Student: The target is the UPF0231 protein in the hemN 3' region, from Mannheimia haemolytica: MEYQFTHSIHGVVAKCSMDHEAFARWLNAEITENPSQLAPIFAEIEKCRAAFPNHYECVFEGREYSLYFDYDEVMAKANNLDAAFDDEEMEEGFQFYNEESIAFCGLDDFEKFLKAYQHFVQTYH

The starting antibody Fv, numbered sequentially along each chain, is: VH: EVQLVQSGAEVKKPGSSVKVSCKASGGTSSLGDISWVRQAPGQGLEWMGGIFSTLGILNYAQKFQGRVTITADESTSTAYMELSSLRSEDTAVYYCARAPTHSPLDIGAIGSWGQGTLVTVSS VL: NFMLTQPHSVSESPGKTVTISCTRSSGSIDSYRFYWYQQRPGSAPTTVIYQGSNRPSGVPDRFSGSIDSSSNSASLTISGLKTEDEADYYCQSLDASLLIVVFGGGTKLTVL

This is the structural model for those sequences.
Amino acid sequence: MEYQFTHSIHGVVAKCSMDHEAFARWLNAEITENPSQLAPIFAEIEKCRAAFPNHYECVFEGREYSLYFDYDEVMAKANNLDAAFDDEEMEEGFQFYNEESIAFCGLDDFEKFLKAYQHFVQTYH
Amino acid sequence: EVQLVQSGAEVKKPGSSVKVSCKASGGTSSLGDISWVRQAPGQGLEWMGGIFSTLGILNYAQKFQGRVTITADESTSTAYMELSSLRSEDTAVYYCARAPTHSPLDIGAIGSWGQGTLVTVSS
Amino acid sequence: NFMLTQPHSVSESPGKTVTISCTRSSGSIDSYRFYWYQQRPGSAPTTVIYQGSNRPSGVPDRFSGSIDSSSNSASLTISGLKTEDEADYYCQSLDASLLIVVFGGGTKLTVL
């Protein structure tokens, strides 16, 4: 996973490489205005590592994006996906997939991404 | 252990539709993530689409978009796949397949397979 | 999206070891969402390896899976080959960007 941070008129903006864009979108939507929300995420990362080899999964539900992770992997997902079809013959609560709405990475890479964001914010106020 | 039982073989004419059922049994009331996979005679496995219940997502392979409809009835633990505008090249065995877990991190996993449903499309 | 490429066929004698390769054409191989299926003639597939290297209950320990990130490939290895191992074998992964399931083309294993 590759990423960069820049300053914009609305604050810090993250961008991620193709296939990982949902992580940048999650960060921009859920974290950049309230960076103190990272502390509970780091605490849950430590719990996932401390639980190994026992299975422990964590969910952080945001307004627009949610995180799912365990010891090994992280998934970022948009809460509301665009409908691909107008014809609804599926059960209530199902949505059609839109590209760029889901991404996966390793837990270590995700933690590096978060720490790189913190460093950028602290260094380039 | 969850078992998947599919509806019986069907013979269809070109231009018609087929609807295959897949009932889950064996101690769970939840279908979980269900995929539909077909296999033409002498050919490999081809994913058609699936319901990723752990995420609330329905997705189809591009090749089948517009012809396939995948649905589920959780009250009967039954999934369905309907393929319309049938052609001779749609002659295949159609499998339903279920994920082994309900974890959203295991999306795309297949643990259990149905017995298959032969659909023959002939004039 | 990507393709998974397998050899069309492999053969080996009983008691020997065979390795079936599966190479991902683009993007990095996903060792977490990587599966192997065995299909005997006239039967539904069954899972023999999940999450790259794990065996389901009931699968003999002579079946093993591995991932080689440097060649962007996975391998299914069957040691102590038995005539009952004669089957078609498929690798499978997920294209996460499209959220579609991808199968390899399949490998016919002949035990002579």

Tutor: Every structure and binding outcome discussed here is a computational prediction, not a measurement.

Student: What does the first step, heavy L55Q with heavy I57W, do?

Tutor: It brings a predicted loss against the starting design, our reference until a variant beats it. Heavy L55 rests against target M75 and K77, and heavy I57 against target L81 and Y97. The mutant cannot be placed reliably, so either glutamine's polarity or tryptophan's bulk could be responsible.

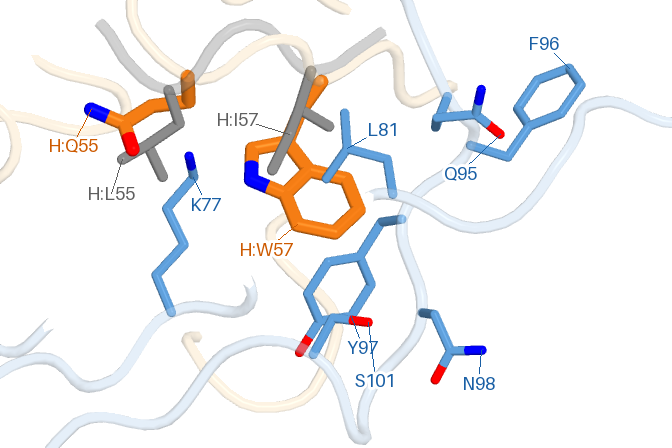
Heavy I57W and L55Q near target K77, L81, Q95 and Y97, with old side chains gray, new ones orange and target residues blue. In every panel, a dashed line is a polar contact in that particular model; the discussion ignores those that don't recur across predictions.

Student: What about heavy S103T?

Tutor: A loss is predicted. Heavy S103, in CDR-H3, hydrogen-bonds to target E57. Threonine keeps a hydroxyl, so its extra methyl may be the obstacle, though its placement is uncertain.

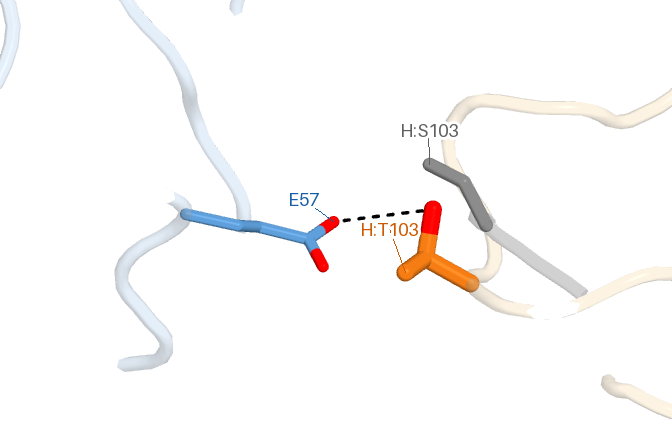
Heavy S103T beside target E57.

Student: And heavy S103H?

Tutor: This too is a predicted loss, with no dependable pose. Histidine can also donate a hydrogen bond, which suggests that serine's small size matters beside target E57.

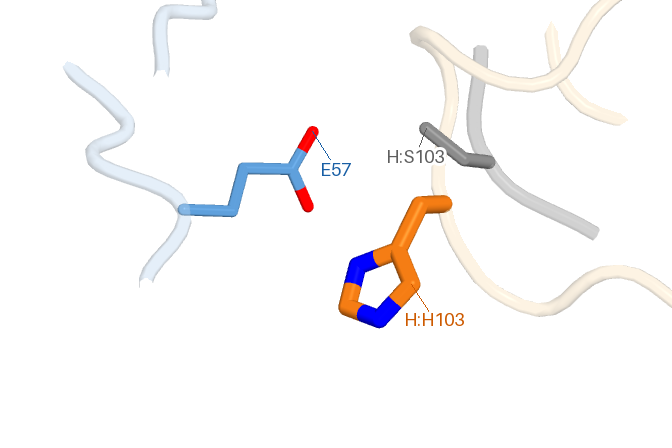
Heavy S103H beside target E57.

Student: How does heavy S103Y fare with light Y32N, R33Y and S97Y?

Tutor: The combination gives a predicted loss. In the reference, heavy S103 bonds to target E57, light Y32 touches target E73, light R33 forms a salt bridge with that glutamate, and light S97 has a backbone hydrogen bond with target Y97. The new contacts are unclear, and no single mutation can be blamed.

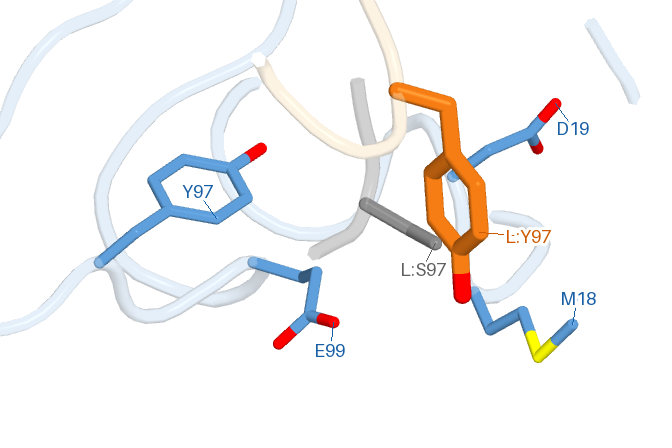
Light S97Y near target M18, D19, Y97 and E99.

Student: What happens with light Y32H and R33H?

Tutor: The pair yields a predicted gain and becomes the reference. Light H32 keeps the contact with target E73 and adds a hydrogen bond to target D72. Light H33 still touches target F104 but gives up the salt bridge, while heavy S53 leaves target F94. The new bond may outweigh those costs.

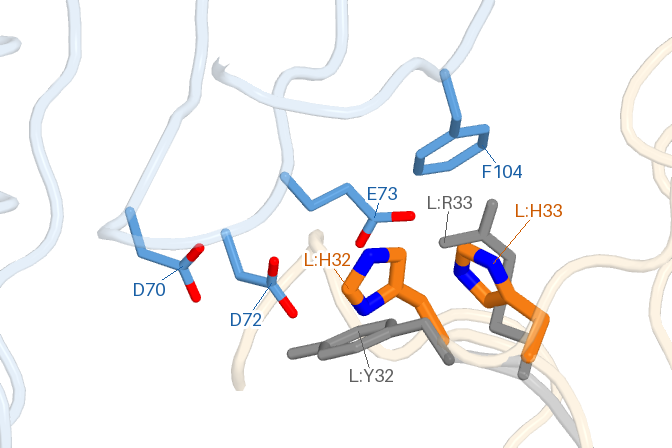
Light Y32H and R33H with target D70, D72, E73 and F104.

Student: Next comes heavy I51L with light S31Y, H32P and H33R.

Tutor: That makes a large predicted gain, and all four carry forward. Light S31 has no stable contact, whereas tyrosine there hydrogen-bonds to target D72, including its backbone, and lies against target E73, F104, C105 and G106. Light P32 trades histidine's contacts for packing against target F104. The restored light R33 forms salt bridges with target D70, D72 and E73, and light D30 no longer sits near the like charge of target E73. Heavy L51 touches target F94, as isoleucine does. Better coverage and charge matching at the acidic patch probably help, but the mutations share the credit.

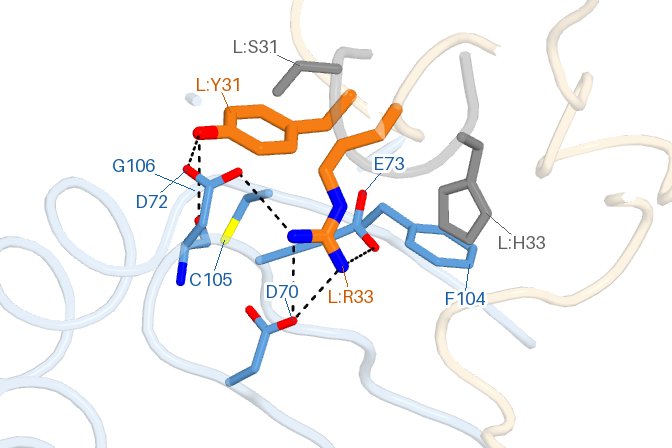
Light S31Y and H33R near target D70, D72, E73 and F104, with the old binder laid onto the new pose.

Student: What does heavy L105S do alone?

Tutor: It causes a large predicted loss. The leucine nestles among target E57, Y68, F69, D70, E73 and M75. Serine probably cannot fill that space or cover its nonpolar parts, and no trustworthy pose emerges.

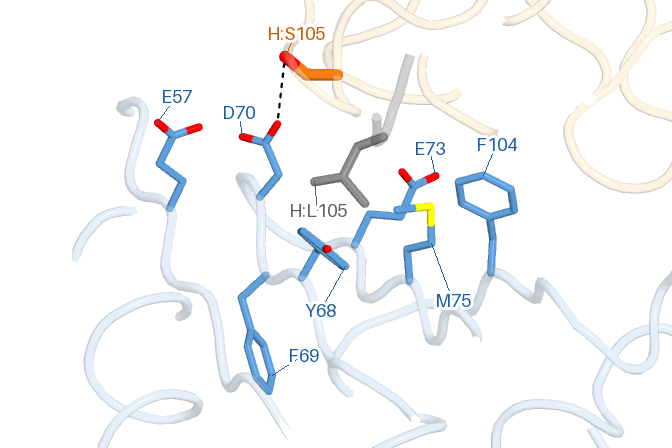
Heavy L105S among target E57, Y68, F69, D70, E73 and M75.

Student: And heavy P104V with light Y31K, R33H and L94S?

Tutor: The predicted loss is large. This step replaces both light residues that bond to target D72, along with heavy P104 against target Y68 and light L94 against target F104. The mutant's pose is too uncertain to show what survives.

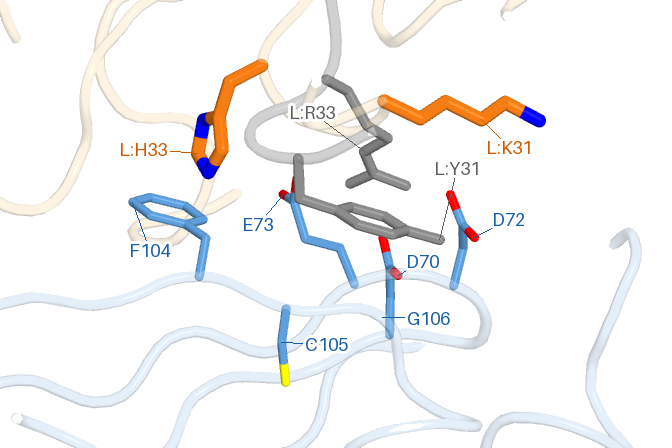
Light Y31K and R33H near target D70, D72, E73 and F104, with the variant laid onto the earlier design's pose.

Student: What about heavy F52S, L55I and I107E with light R33Y?

Tutor: Again a large loss is predicted, without a reliable pose. Heavy F52 only grazes target F94, and heavy L55 touches target K77. Likelier causes are putting a carboxylate where heavy I107 meets target F104, and removing light R33's positive charge from the acidic patch.

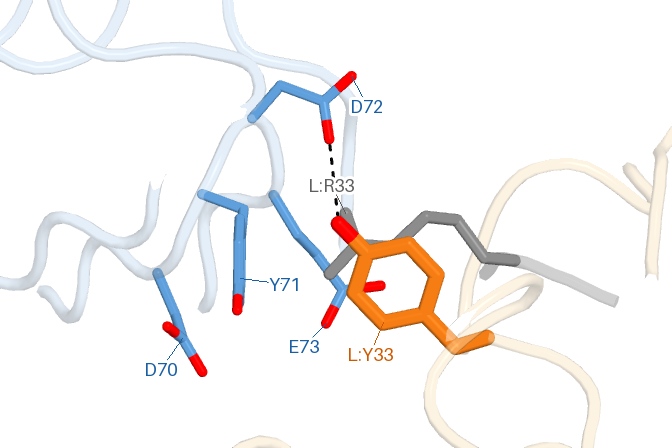
Light R33Y beside target D70, Y71, D72 and E73.

Student: How does light F34V do?

Tutor: It gives a predicted gain and joins the reference. Neither side chain touches the target consistently, so the contacts do not explain this. An indirect effect on CDR-L1's shape is possible.

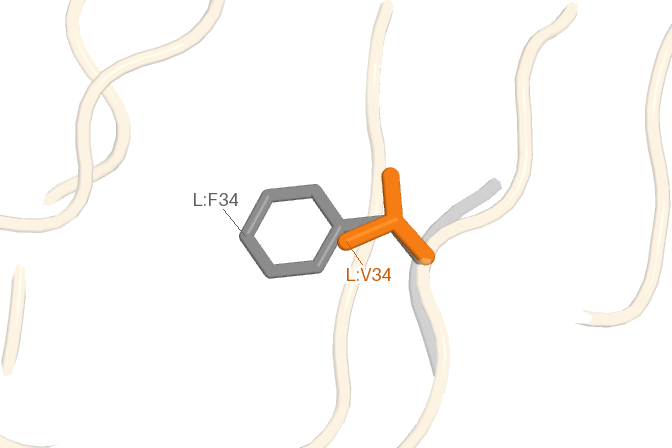
Light F34V, with no target residue close enough to draw.

Student: What follows from heavy L58T, P104A and L105S with light R33H?

Tutor: A large predicted loss follows, and the pose shifts. Heavy 58 loses its backbone hydrogen bond with target Q95 and its contact with target F96, while heavy 104 leaves target Y68. Heavy S105 hydrogen-bonds to target D70, and light H33 to target D72, but these seem poor substitutes for leucine's packing and arginine's salt bridges.

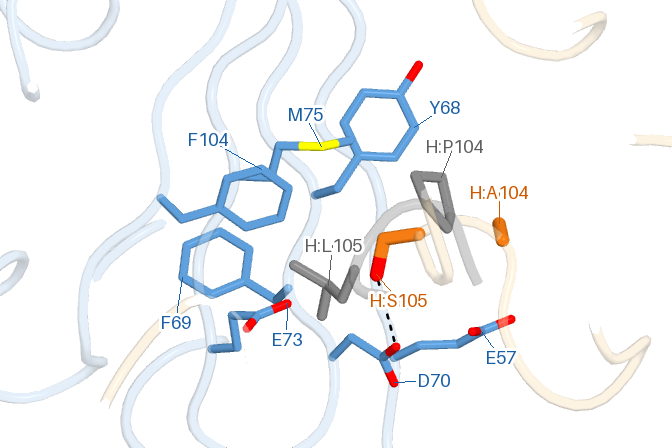
Heavy L105S and P104A near target Y68, F69, D70 and M75.

Student: And heavy S30I, L58T and L105S with light Q51R?

Tutor: This step also shows a large predicted loss. Light 51 goes from brushing target H55 and D70 to salt bridges with target D70 and E73. However, the binder shifts, heavy 58 disengages, and heavy 105 swaps its packing for a hydrogen bond to target D70. Heavy 30 has no lasting contact either way. Added charge pairing apparently cannot cover the damage.

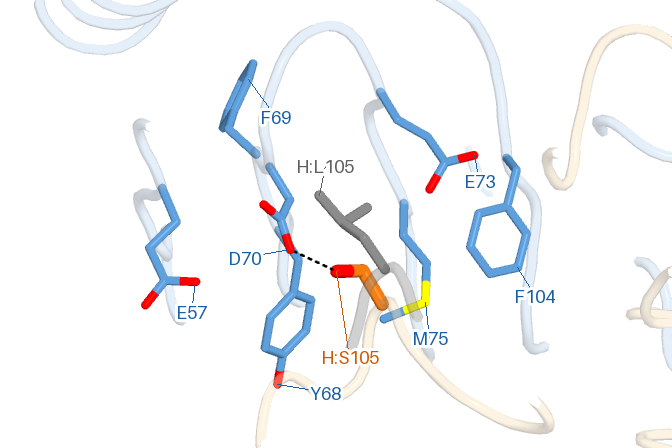
Heavy L105S near target Y68, F69, D70, E73 and M75.

Student: What about heavy F52I, S53I and L105R with light L99F?

Tutor: They produce a large predicted loss. Heavy R105 pairs with target D70 but leaves target Y68, F69 and M75. Heavy 52 and 53 leave target F94, the latter for target M90, while light F99 adds contact with target F104. The altered pose also loses backbone hydrogen bonds from heavy G56 to target Q95 and from light A96 to target Y97, which may add to the cost.

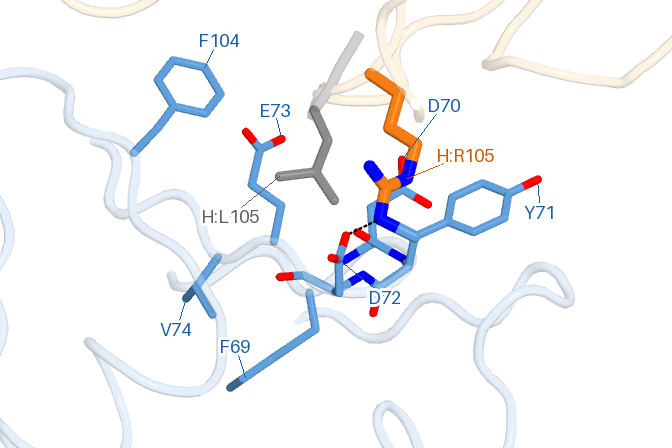
Heavy L105R near target F69, D70, Y71 and E73.

Student: How do heavy S103A and L105V compare with the reference?

Tutor: They amount to a large predicted loss. Alanine cannot make serine's hydrogen bond to target E57. Valine still reaches target Y68, D70 and M75, but not F69 or E73. The binder also moves, bringing heavy D106 near the like charge of target D70. Either mutation could be responsible.

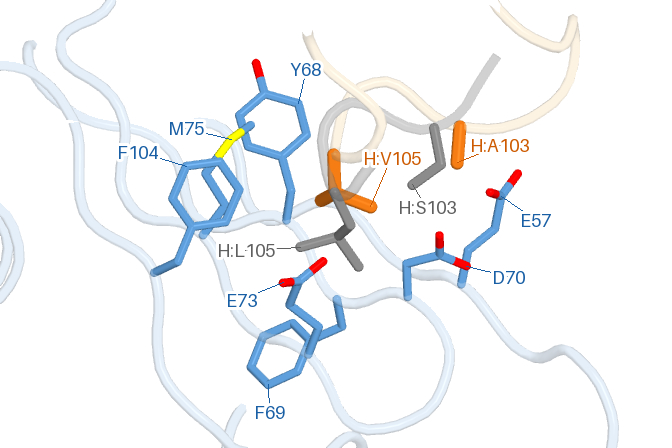
Heavy L105V and S103A near target E57, Y68, F69, D70 and M75.

Student: And heavy G56S with light P32W?

Tutor: The prediction is a large loss. Heavy S56 keeps the backbone bond with target Q95. Light 32 leaves target F104 for target F52, H55, D70, Y71 and D72, but light Y31 loses its hydrogen bonds to target D72, and acidic light D30 approaches target D72 and E73. Tryptophan seems to gain contacts at its neighbours' expense.

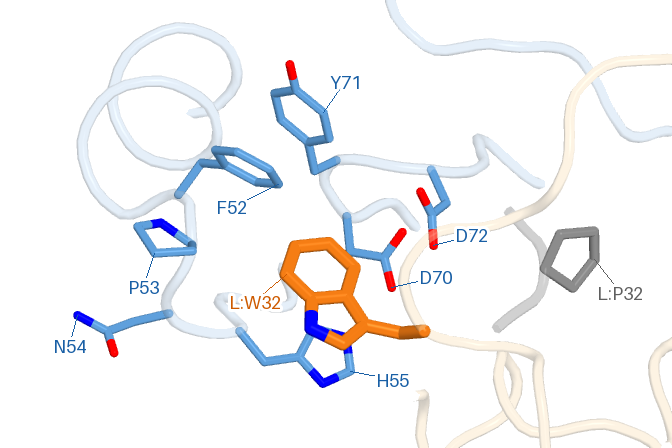
Light P32W near target F52, H55, D70, Y71 and D72, with the old binder laid onto the new pose.

Student: Which design is best overall?

Tutor: The reference from step ten, a large predicted gain over the start. It carries heavy I51L and light S31Y, Y32P and F34V: VH: EVQLVQSGAEVKKPGSSVKVSCKASGGTSSLGDISWVRQAPGQGLEWMGGLFSTLGILNYAQKFQGRVTITADESTSTAYMELSSLRSEDTAVYYCARAPTHSPLDIGAIGSWGQGTLVTVSS VL: NFMLTQPHSVSESPGKTVTISCTRSSGSIDYPRVYWYQQRPGSAPTTVIYQGSNRPSGVPDRFSGSIDSSSNSASLTISGLKTEDEADYYCQSLDASLLIVVFGGGTKLTVL

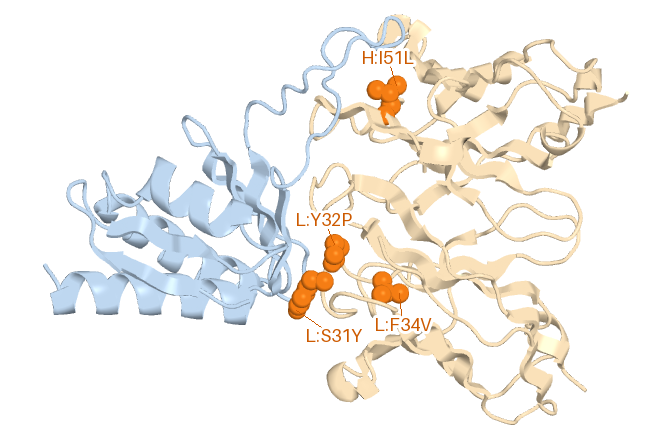
The final complex, with the target pale blue, the binder pale orange and side chains that differ from the start as orange spheres.

Student: So what does this target want from a binder?

Tutor: Single mutations give the clearest evidence. The predictions favor leucine at heavy 105 against target Y68, F69 and M75, a small serine at heavy 103 beside target E57, and valine over phenylalanine at light 34.

From combined mutations, they favor a hydrogen-bonding aromatic at light 31, compact proline at light 32 and positively charged arginine at light 33, around target D70, D72, E73 and F104. The best model also pairs the backbones of heavy G56 and L58 with target Q95, and sets nonpolar heavy L51, L58, I57 and I107 against target F94, F96, Y97 and F104, respectively.

They disfavor trading that nonpolar packing for polar contacts, enlarging heavy 103 and, more tentatively, placing tryptophan at light 32 or bringing the binder's aspartates near the acidic patch.